The target is UPF0235 protein EYN52_12235, from unclassified Alphaproteobacteria.

Target sequence: MSSRPFIATEDGVTVFIRATTKASRAGATGIYKDCQNKNFLSLSVTVSAVKGYANKRIIKELAKICGVAPRRVTLCAGAYGRHKRFHVSGDPVALSAALNRAVP

Starting minibinder sequence: SVEDLSVDELDALTDRLFDAIAAAERGGSSSSSGSAGGITDADYALFDRAWDVYLEKDAAAES

Here is the predicted structure of the unmutated complex.
């Protein structure tokens, strides 16, 4: 069985992202499992990592997926790497359901 | 001004600016009359301001 690229917390969900920058299209492209058996949502963005634009594009995309305000999405780790961790504040059950629908 | 735009208008503006930034990055250097993708330093400043306002309005507007 596939594992989710997110973990429910008391105040929301933690989402693990594997970012591809300078893609021709933005969007979720699938699940990536690393060598430590962690699952990441593979997410393409059209902009580079310059000035944090890739991170901001990811925030906007996650907010739309989750149906929440962009301010509720916070970058927790991996600002300069491909493997990133974001936190989405809100109802963990509703957020988990929204993320399940977005995972291909 | 961007501070007067609604959340929906800011969402559309930031989408448009992301597309322009991506096009400028693909165009690479521009050493003559126009920028590839039509992006200037003022456009980057506009994006940064619009992004900050977008986050503030969404939070303040209860969503």
């Amino acid at each position: 069985m596939s594992s989710r690229p997110f973990i429910a917390t008391e105040d929301g969900v933690t989402v693990f992202i594997r970012a591809t920058t300078k893609a021709s299209r933005a969007g979720a492209t699938g699940i990536y499992k690393d060598c430590q058996n962690k699952n990441f949502l593979s997410l393409s963005v059209t902009v580079s990592a310059v000035k944090g634009y890739a991170n901001k594009r990811i925030i906007k995309e996650l907010a739309k997926i989750c149906g929440v305000a962009p301010r509720r999405v916070t970058l927790c780790a991996g600002a300069y790497g491909r493997h990133k961790r974001f936190h989405v504040s809100g109802d963990p059950v509703a957020l988990s359901a929204a993320l399940n629908r977005a995972v291909p | 001004s961007v501070e007067d735009l609604s959340v929906d208008e800011l969402d559309a503006l930031t989408d448009r600016l992301f597309d322009a930034i991506a096009a400028a990055e693909r165009g690479g250097s521009s050493s003559s009359s126009g920028s590839a993708g039509g992006i200037t330093d003022a456009d980057y400043a506009l994006f940064d301001r619009a992004w900050d306002v977008y986050l503030e309005k969404d939070a303040a507007a209860e969503s």

All structures and changes in binding described here are predictions, not measurements.

## Trial 1: F18M/E25L

F18M/E25L, in the binder's first helix, is predicted to destabilize the complex. In the parent, here the starting design, F18 rests against target V47, Y53, K56 and R57, while E25 hydrogen-bonds to target S48. Methionine gives up the rigid ring and leucine cannot make those bonds. The variant has no reliable modelled pose, and either loss could be responsible.

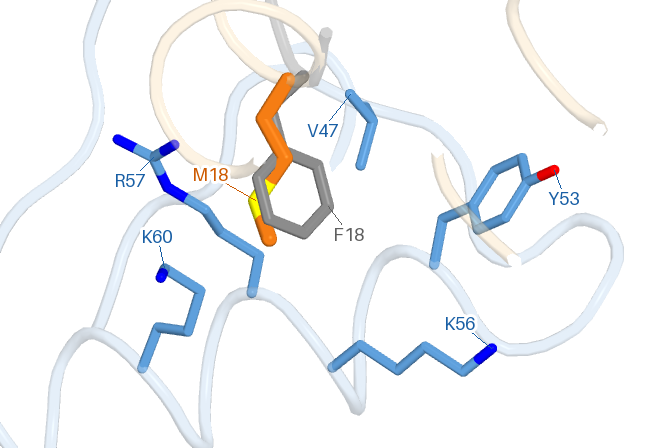
F18M near target V47, Y53, K56 and R57, with the old side chain gray, the new one orange and target residues blue. Only one of the repeated predictions is pictured each time, with dashes for its possible hydrogen bonds; the discussion ignores those that don't recur across predictions.

## Trial 2: A22M/F47Y

A22M/F47Y scores far below the parent. Binder A22 sits against target T46, and binder F47, in the second helix, meets target Y53 and K56. Both mutations enlarge side chains already in contact, so crowding is plausible, but the variant's placement is too uncertain to show it.

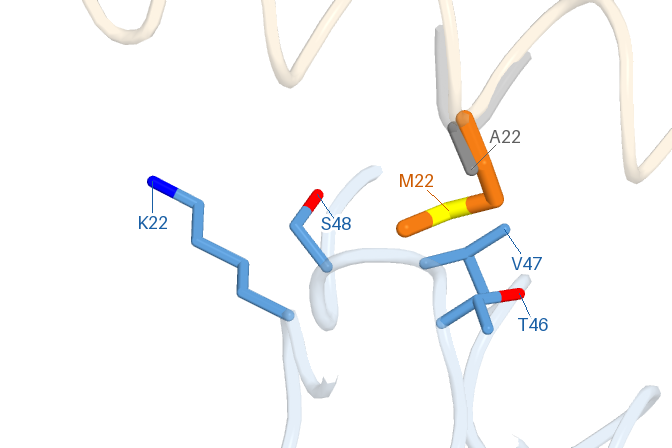
A22M laid onto the parent's pose, near target T46, V47 and S48.

## Trial 3: F18K

F18K alone comes out far behind in the prediction, with no dependable binding pose. It replaces the ring lying across target V47 and Y53 with a flexible, positively charged chain, close to target K56 and R57. Losing the flat, nonpolar surface is the likely cost, perhaps compounded by repulsion.

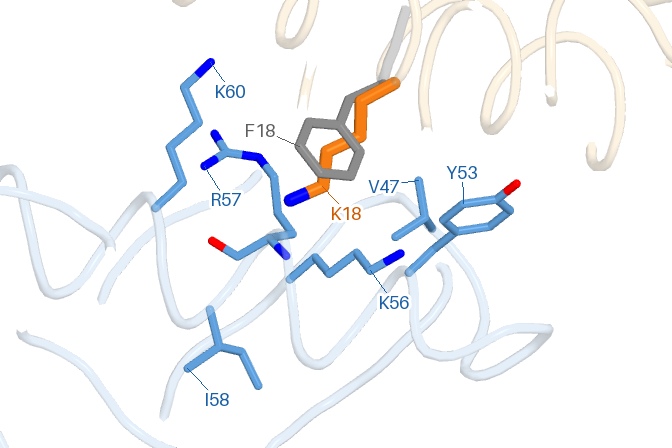
F18K laid onto the parent's pose, among target V47, Y53, K56 and R57.

## Trial 4: F18Y/S63E

F18Y/S63E underperforms in silico, and its pose is unresolved. Binder S63, at the chain's end, has no persistent target contact, so suspicion falls on position 18. Tyrosine keeps the ring but adds a hydroxyl that may lack room or a partner there, although the pair does not prove this.

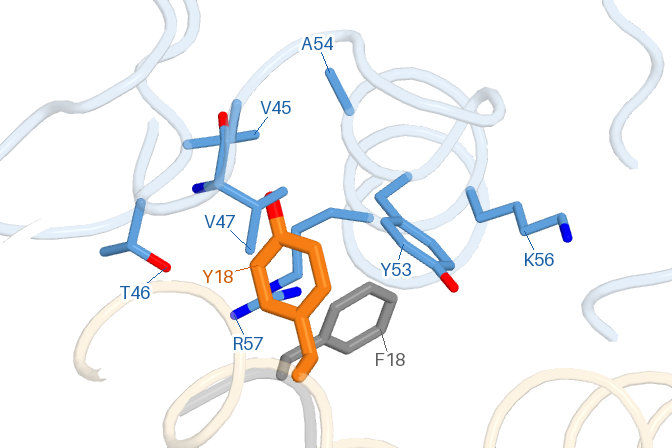
F18Y laid onto the parent's pose, near target V47, Y53, K56 and R57.

## Trial 5: Y44A/E56D

Y44A/E56D is predicted to stabilize the complex greatly and becomes the parent. Both positions are in the second helix. Binder Y44 leans on target Y53, whereas alanine only grazes target K51. Binder E56 has no lasting contact, and the shorter aspartate brushes target R71. These faint contacts do not explain so large a gain. Removing the tyrosine might let the helices settle better, but neither mutation is tested alone.

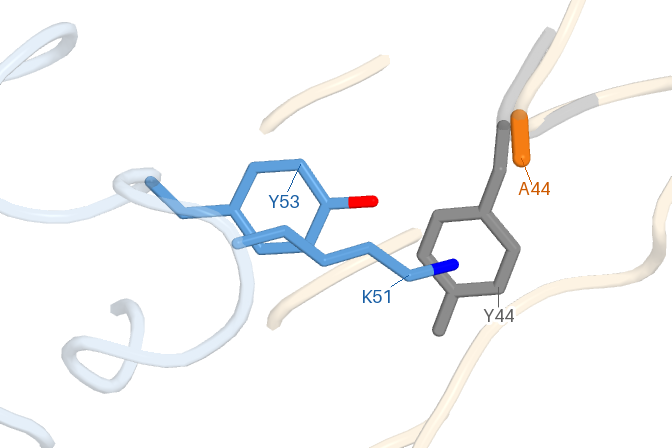
Y44A beside target K51 and Y53.

## Trial 6: F47L/Y54F

F47L/Y54F scores below the new parent. Binder L47 still reaches target Y53 but loses target K56, and binder F54 keeps target P70 but loses target K60. Each smaller side chain uncovers part of a lysine, whose long carbon stem is a useful packing surface. Either could account for the decline.

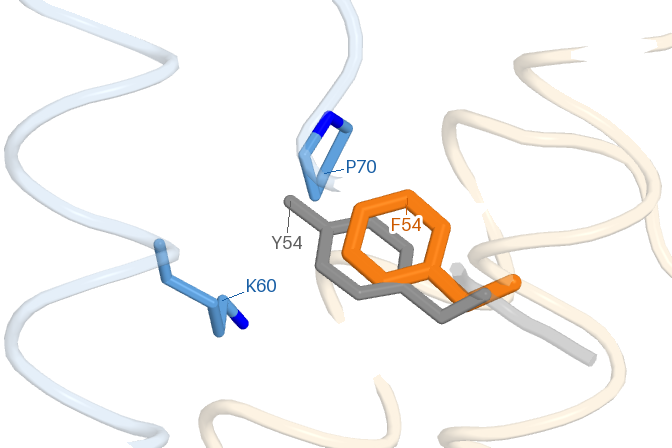
Y54F with target K60 and P70.

## Trial 7: D11E/E25M

D11E/E25M is predicted to be harmful. Binder E11 keeps the salt bridge to target K60 but drops the one to target K64. Binder M25 trades hydrogen bonds with target S48 for nonpolar contact with target V47, S48 and Y53, and binder T14 gains packing against target K60. The added packing apparently fails to repay the lost polar interactions.

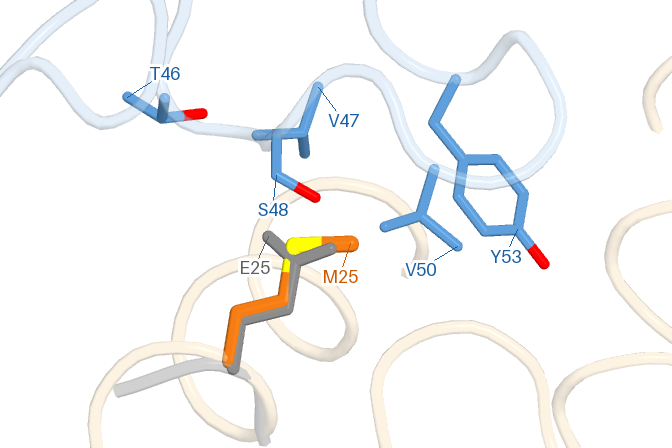
E25M near target V47, S48 and Y53.

## Trial 8: F18Y/Y54D

F18Y/Y54D falls far behind in the prediction and yields no trustworthy pose. In this parent, binder F18 also reaches target K60, which binder Y54 contacts along with target P70. Aspartate could in principle pair with the lysine, but cannot cover the proline as a ring does. That may add to any cost of F18Y.

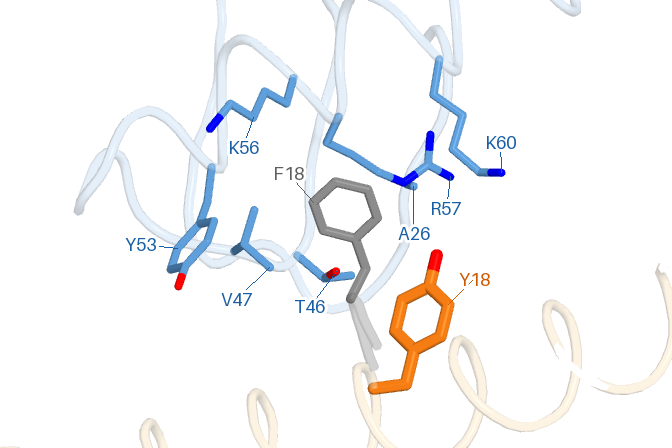
F18Y laid onto the parent's pose, near target V47, Y53, R57 and K60.

## Trial 9: L17F

L17F is predicted to be harmless but no improvement, so the parent stays. Neither side chain at this first-helix position makes steady contact with the target, which probably explains the indifference.

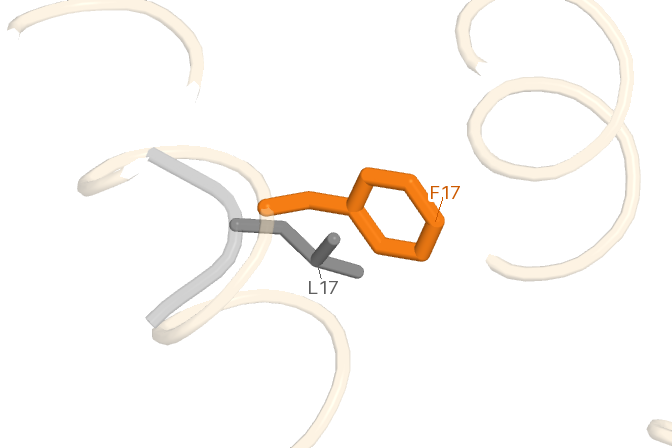
L17F, with no target residue close enough to be drawn.

## Trial 10: F18D/I21V

F18D/I21V underperforms badly in silico, with no credible pose. Binder F18 and I21, a helical turn apart, together cover target V47 and Y53, and both mutations shrink that cover. Aspartate complements the nearby positive charges, yet this variant fails like the lysine one, suggesting that position 18 needs nonpolar surface more than either charge.

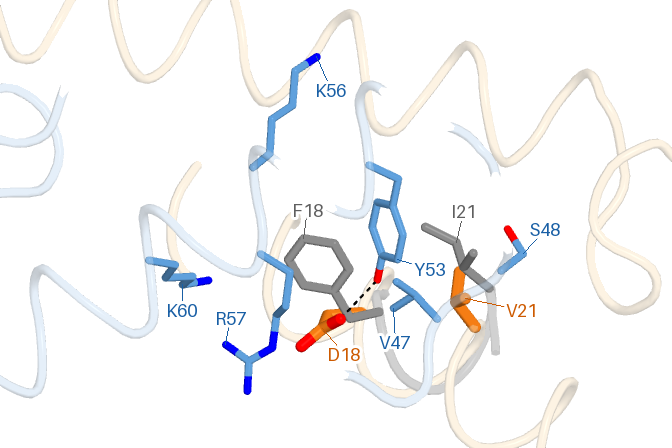
F18D/I21V near target V47, Y53, K56 and R57.

## Trial 11: T14V/S32H

T14V/S32H comes out ahead in the prediction and is carried forward. Binder T14 hydrogen-bonds to target K60, while the similarly shaped valine lies against that lysine instead. Binder D11 also loses its backbone hydrogen bond with the same residue. Position 32, in the binder's loop, has no stable contact before or after. Nonpolar contact with the lysine is the likelier source of the gain, though S32H may contribute.

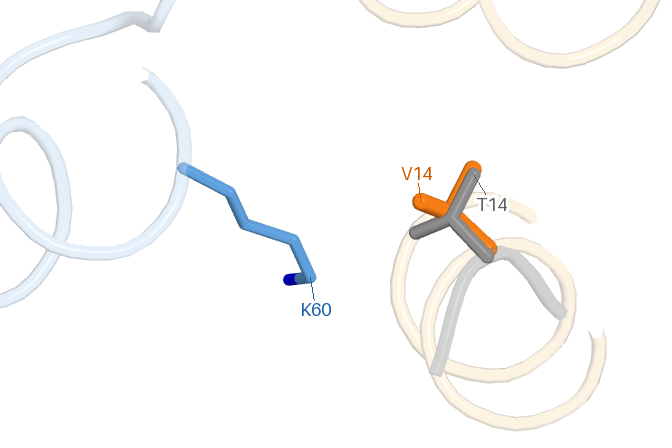
T14V next to target K60.

## Trial 12: V14A

V14A is predicted to destabilize the complex relative to the updated parent. Alanine still touches target K60, but has two fewer methyl groups to offer. This single mutation suggests that the amount of nonpolar surface against the lysine matters.

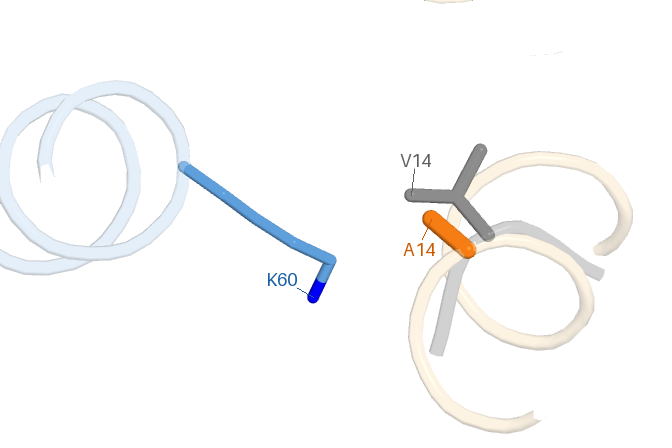
V14A next to target K60.

## Trial 13: R26K

R26K scores level with the parent and is not kept. Binder position 26 stays positive and without a regular target partner. Elsewhere, binder E62 loses its salt bridge to target R72, which suggests that this pairing contributes little by itself.

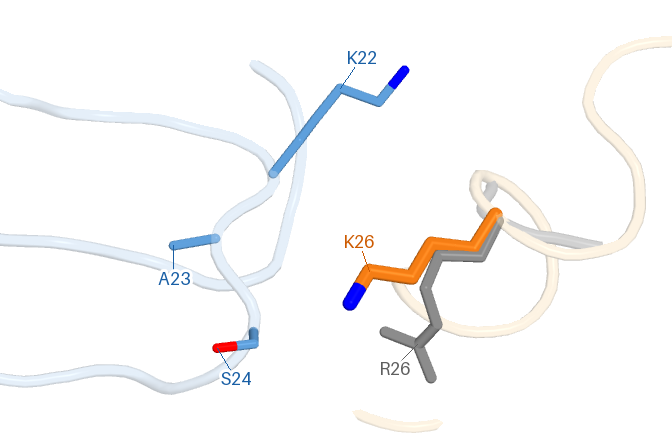
R26K near target K22, A23 and S24.

## Trial 14: I21W/E62Q

I21W/E62Q is predicted to be very harmful, and the variant cannot be placed with confidence. Tryptophan may be too bulky for the space binder I21 fills against target V47 and Y53. At the binder's far end, E62 hydrogen-bonds to the backbone of target A69 and forms salt bridges with target R71 and R72. Glutamine could keep the hydrogen bond but not the charge pairing. The two effects cannot be separated.

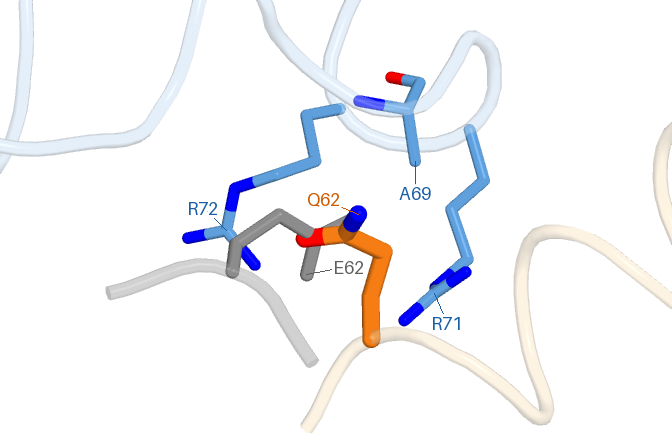
E62Q laid onto the parent's pose, by target A69, R71 and R72.

## Trial 15: D15E

D15E leaves predicted binding essentially unchanged, and the parent stands. The longer acid keeps the salt bridge to target K60 and adds one to target R57. Exposed ion pairs compete with water and restrain flexible side chains, which may be why the addition brings no benefit.

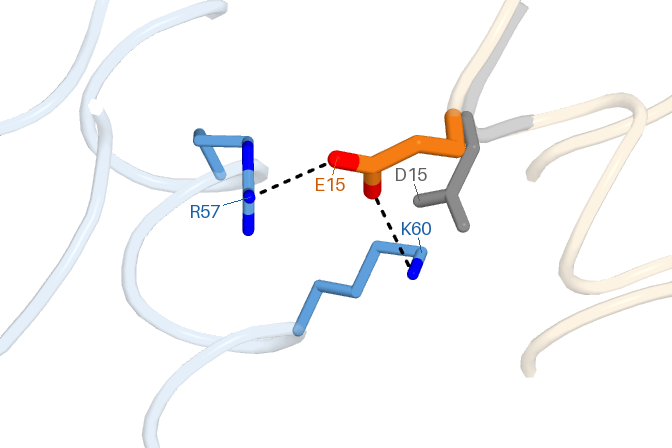
D15E with target R57 and K60.

## Trial 16: F47L/L55I

F47L/L55I comes out behind in the prediction. Binder L47 again loses target K56, while binder I55 keeps target P70 and adds target R71. Binder F18 gains contact with target Y53 but loses target K60, and binder E62 loses its bridge to target R72. F47L now appears in two unfavorable pairs, hinting that the ring matters without isolating it.

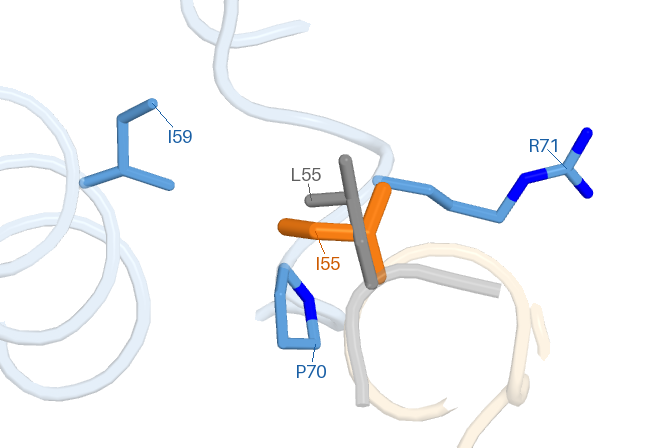
L55I near target I59, P70 and R71.

## Trial 17: V14T/A44Y

V14T/A44Y, which restores two starting residues, scores far below the parent. The old contacts return: binder T14 and the backbone of binder D11 hydrogen-bond to target K60, and binder Y44 meets target Y53, as does binder F18. Since binder D56 and H32 remain, V14, A44 or both evidently matter to the earlier gains. More contacts need not mean stronger predicted binding.

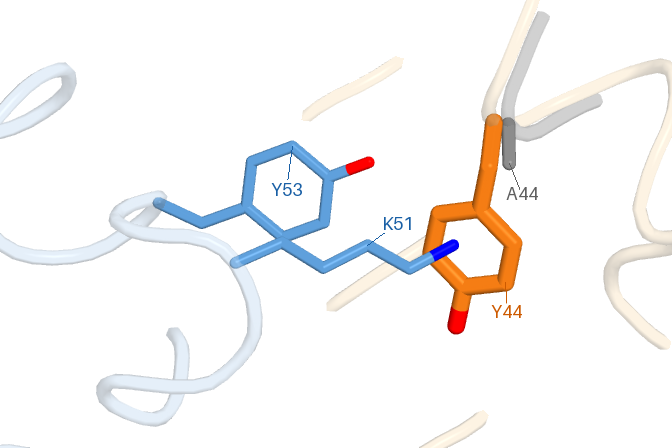
A44Y beside target K51 and Y53.

## Trial 18: D15Y/I21V

D15Y/I21V is predicted to destabilize the complex severely. Binder Y15 touches target K60 but cannot form the aspartate's salt bridge. Binder V21 keeps contact with target V47 and Y53, with one carbon less to fill the space. Lost charge pairing, looser packing or both could be the cause.

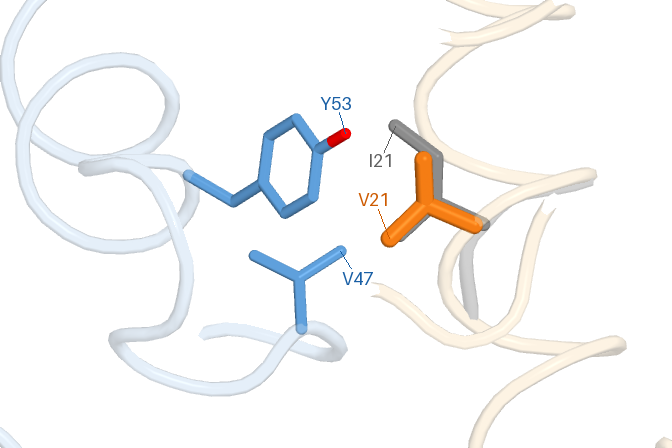
I21V against target V47 and Y53.

## Trial 19: D58A

D58A outperforms the parent in silico and is kept. Binder D58 only skims target R71, and the alanine makes equally slight contact with target A69 and P70. Meanwhile, binder D56 gains a salt bridge to target R71. Removing a poorly placed acid may free the arginine for a better partner, and alanine may also steady the helix.

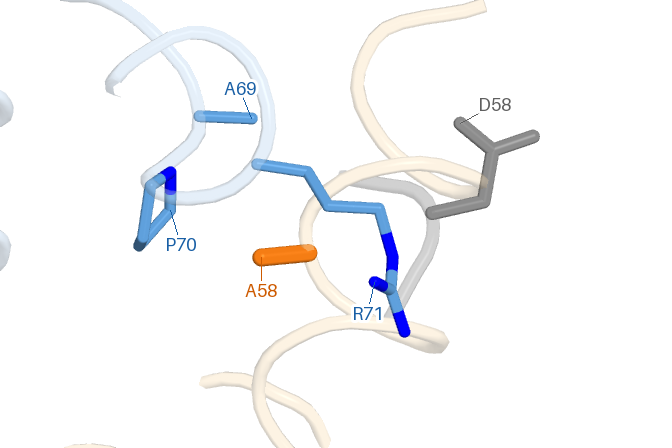
D58A near target A69, P70 and R71.

## The resulting design

The best design carries T14V/S32H/Y44A/E56D/D58A. It scores far above the starting design, and its interface is predicted with confidence.

Final sequence: SVEDLSVDELDALVDRLFDAIAAAERGGSSSHSGSAGGITDADAALFDRAWDVYLDKAAAAES

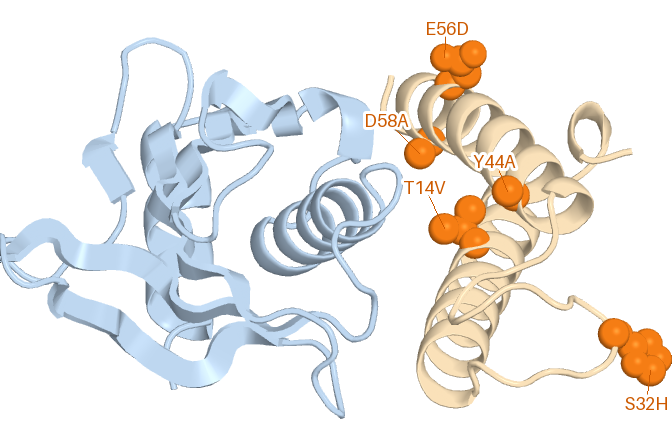
The final complex, with the target pale blue, the binder pale orange and side chains that differ from the start as orange spheres.

## What this target wants

The predictions favor a closely fitted nonpolar core over target V47, Y53 and the stems of K56, R57 and K60. Binder F18 is central: every variant replacing it falls behind, even those with tyrosine. Binder I21, F47 and Y54 look worth keeping, though they are changed only in pairs. Binder W51, against target K56, I59 and K60, belongs to this core but is untested. Binder A22 and L55 flank it at target T46 and P70.

Around target K60, the favored arrangement combines valine at binder position 14 with acids at 11 and 15, and either aspartate or glutamate serves at 15. At the edges, the best design keeps binder E25 for hydrogen bonds to target S48, and binder D56 and E62 for target R71 and R72. Alanine is favored over aspartate at binder position 58, and probably over tyrosine at 44.

The predictions argue against putting charge at binder position 18, trimming the core's side chains, or adding bulk at binder positions 21 and 22. They also give little reason to add salt bridges for their own sake, even on this positively charged surface.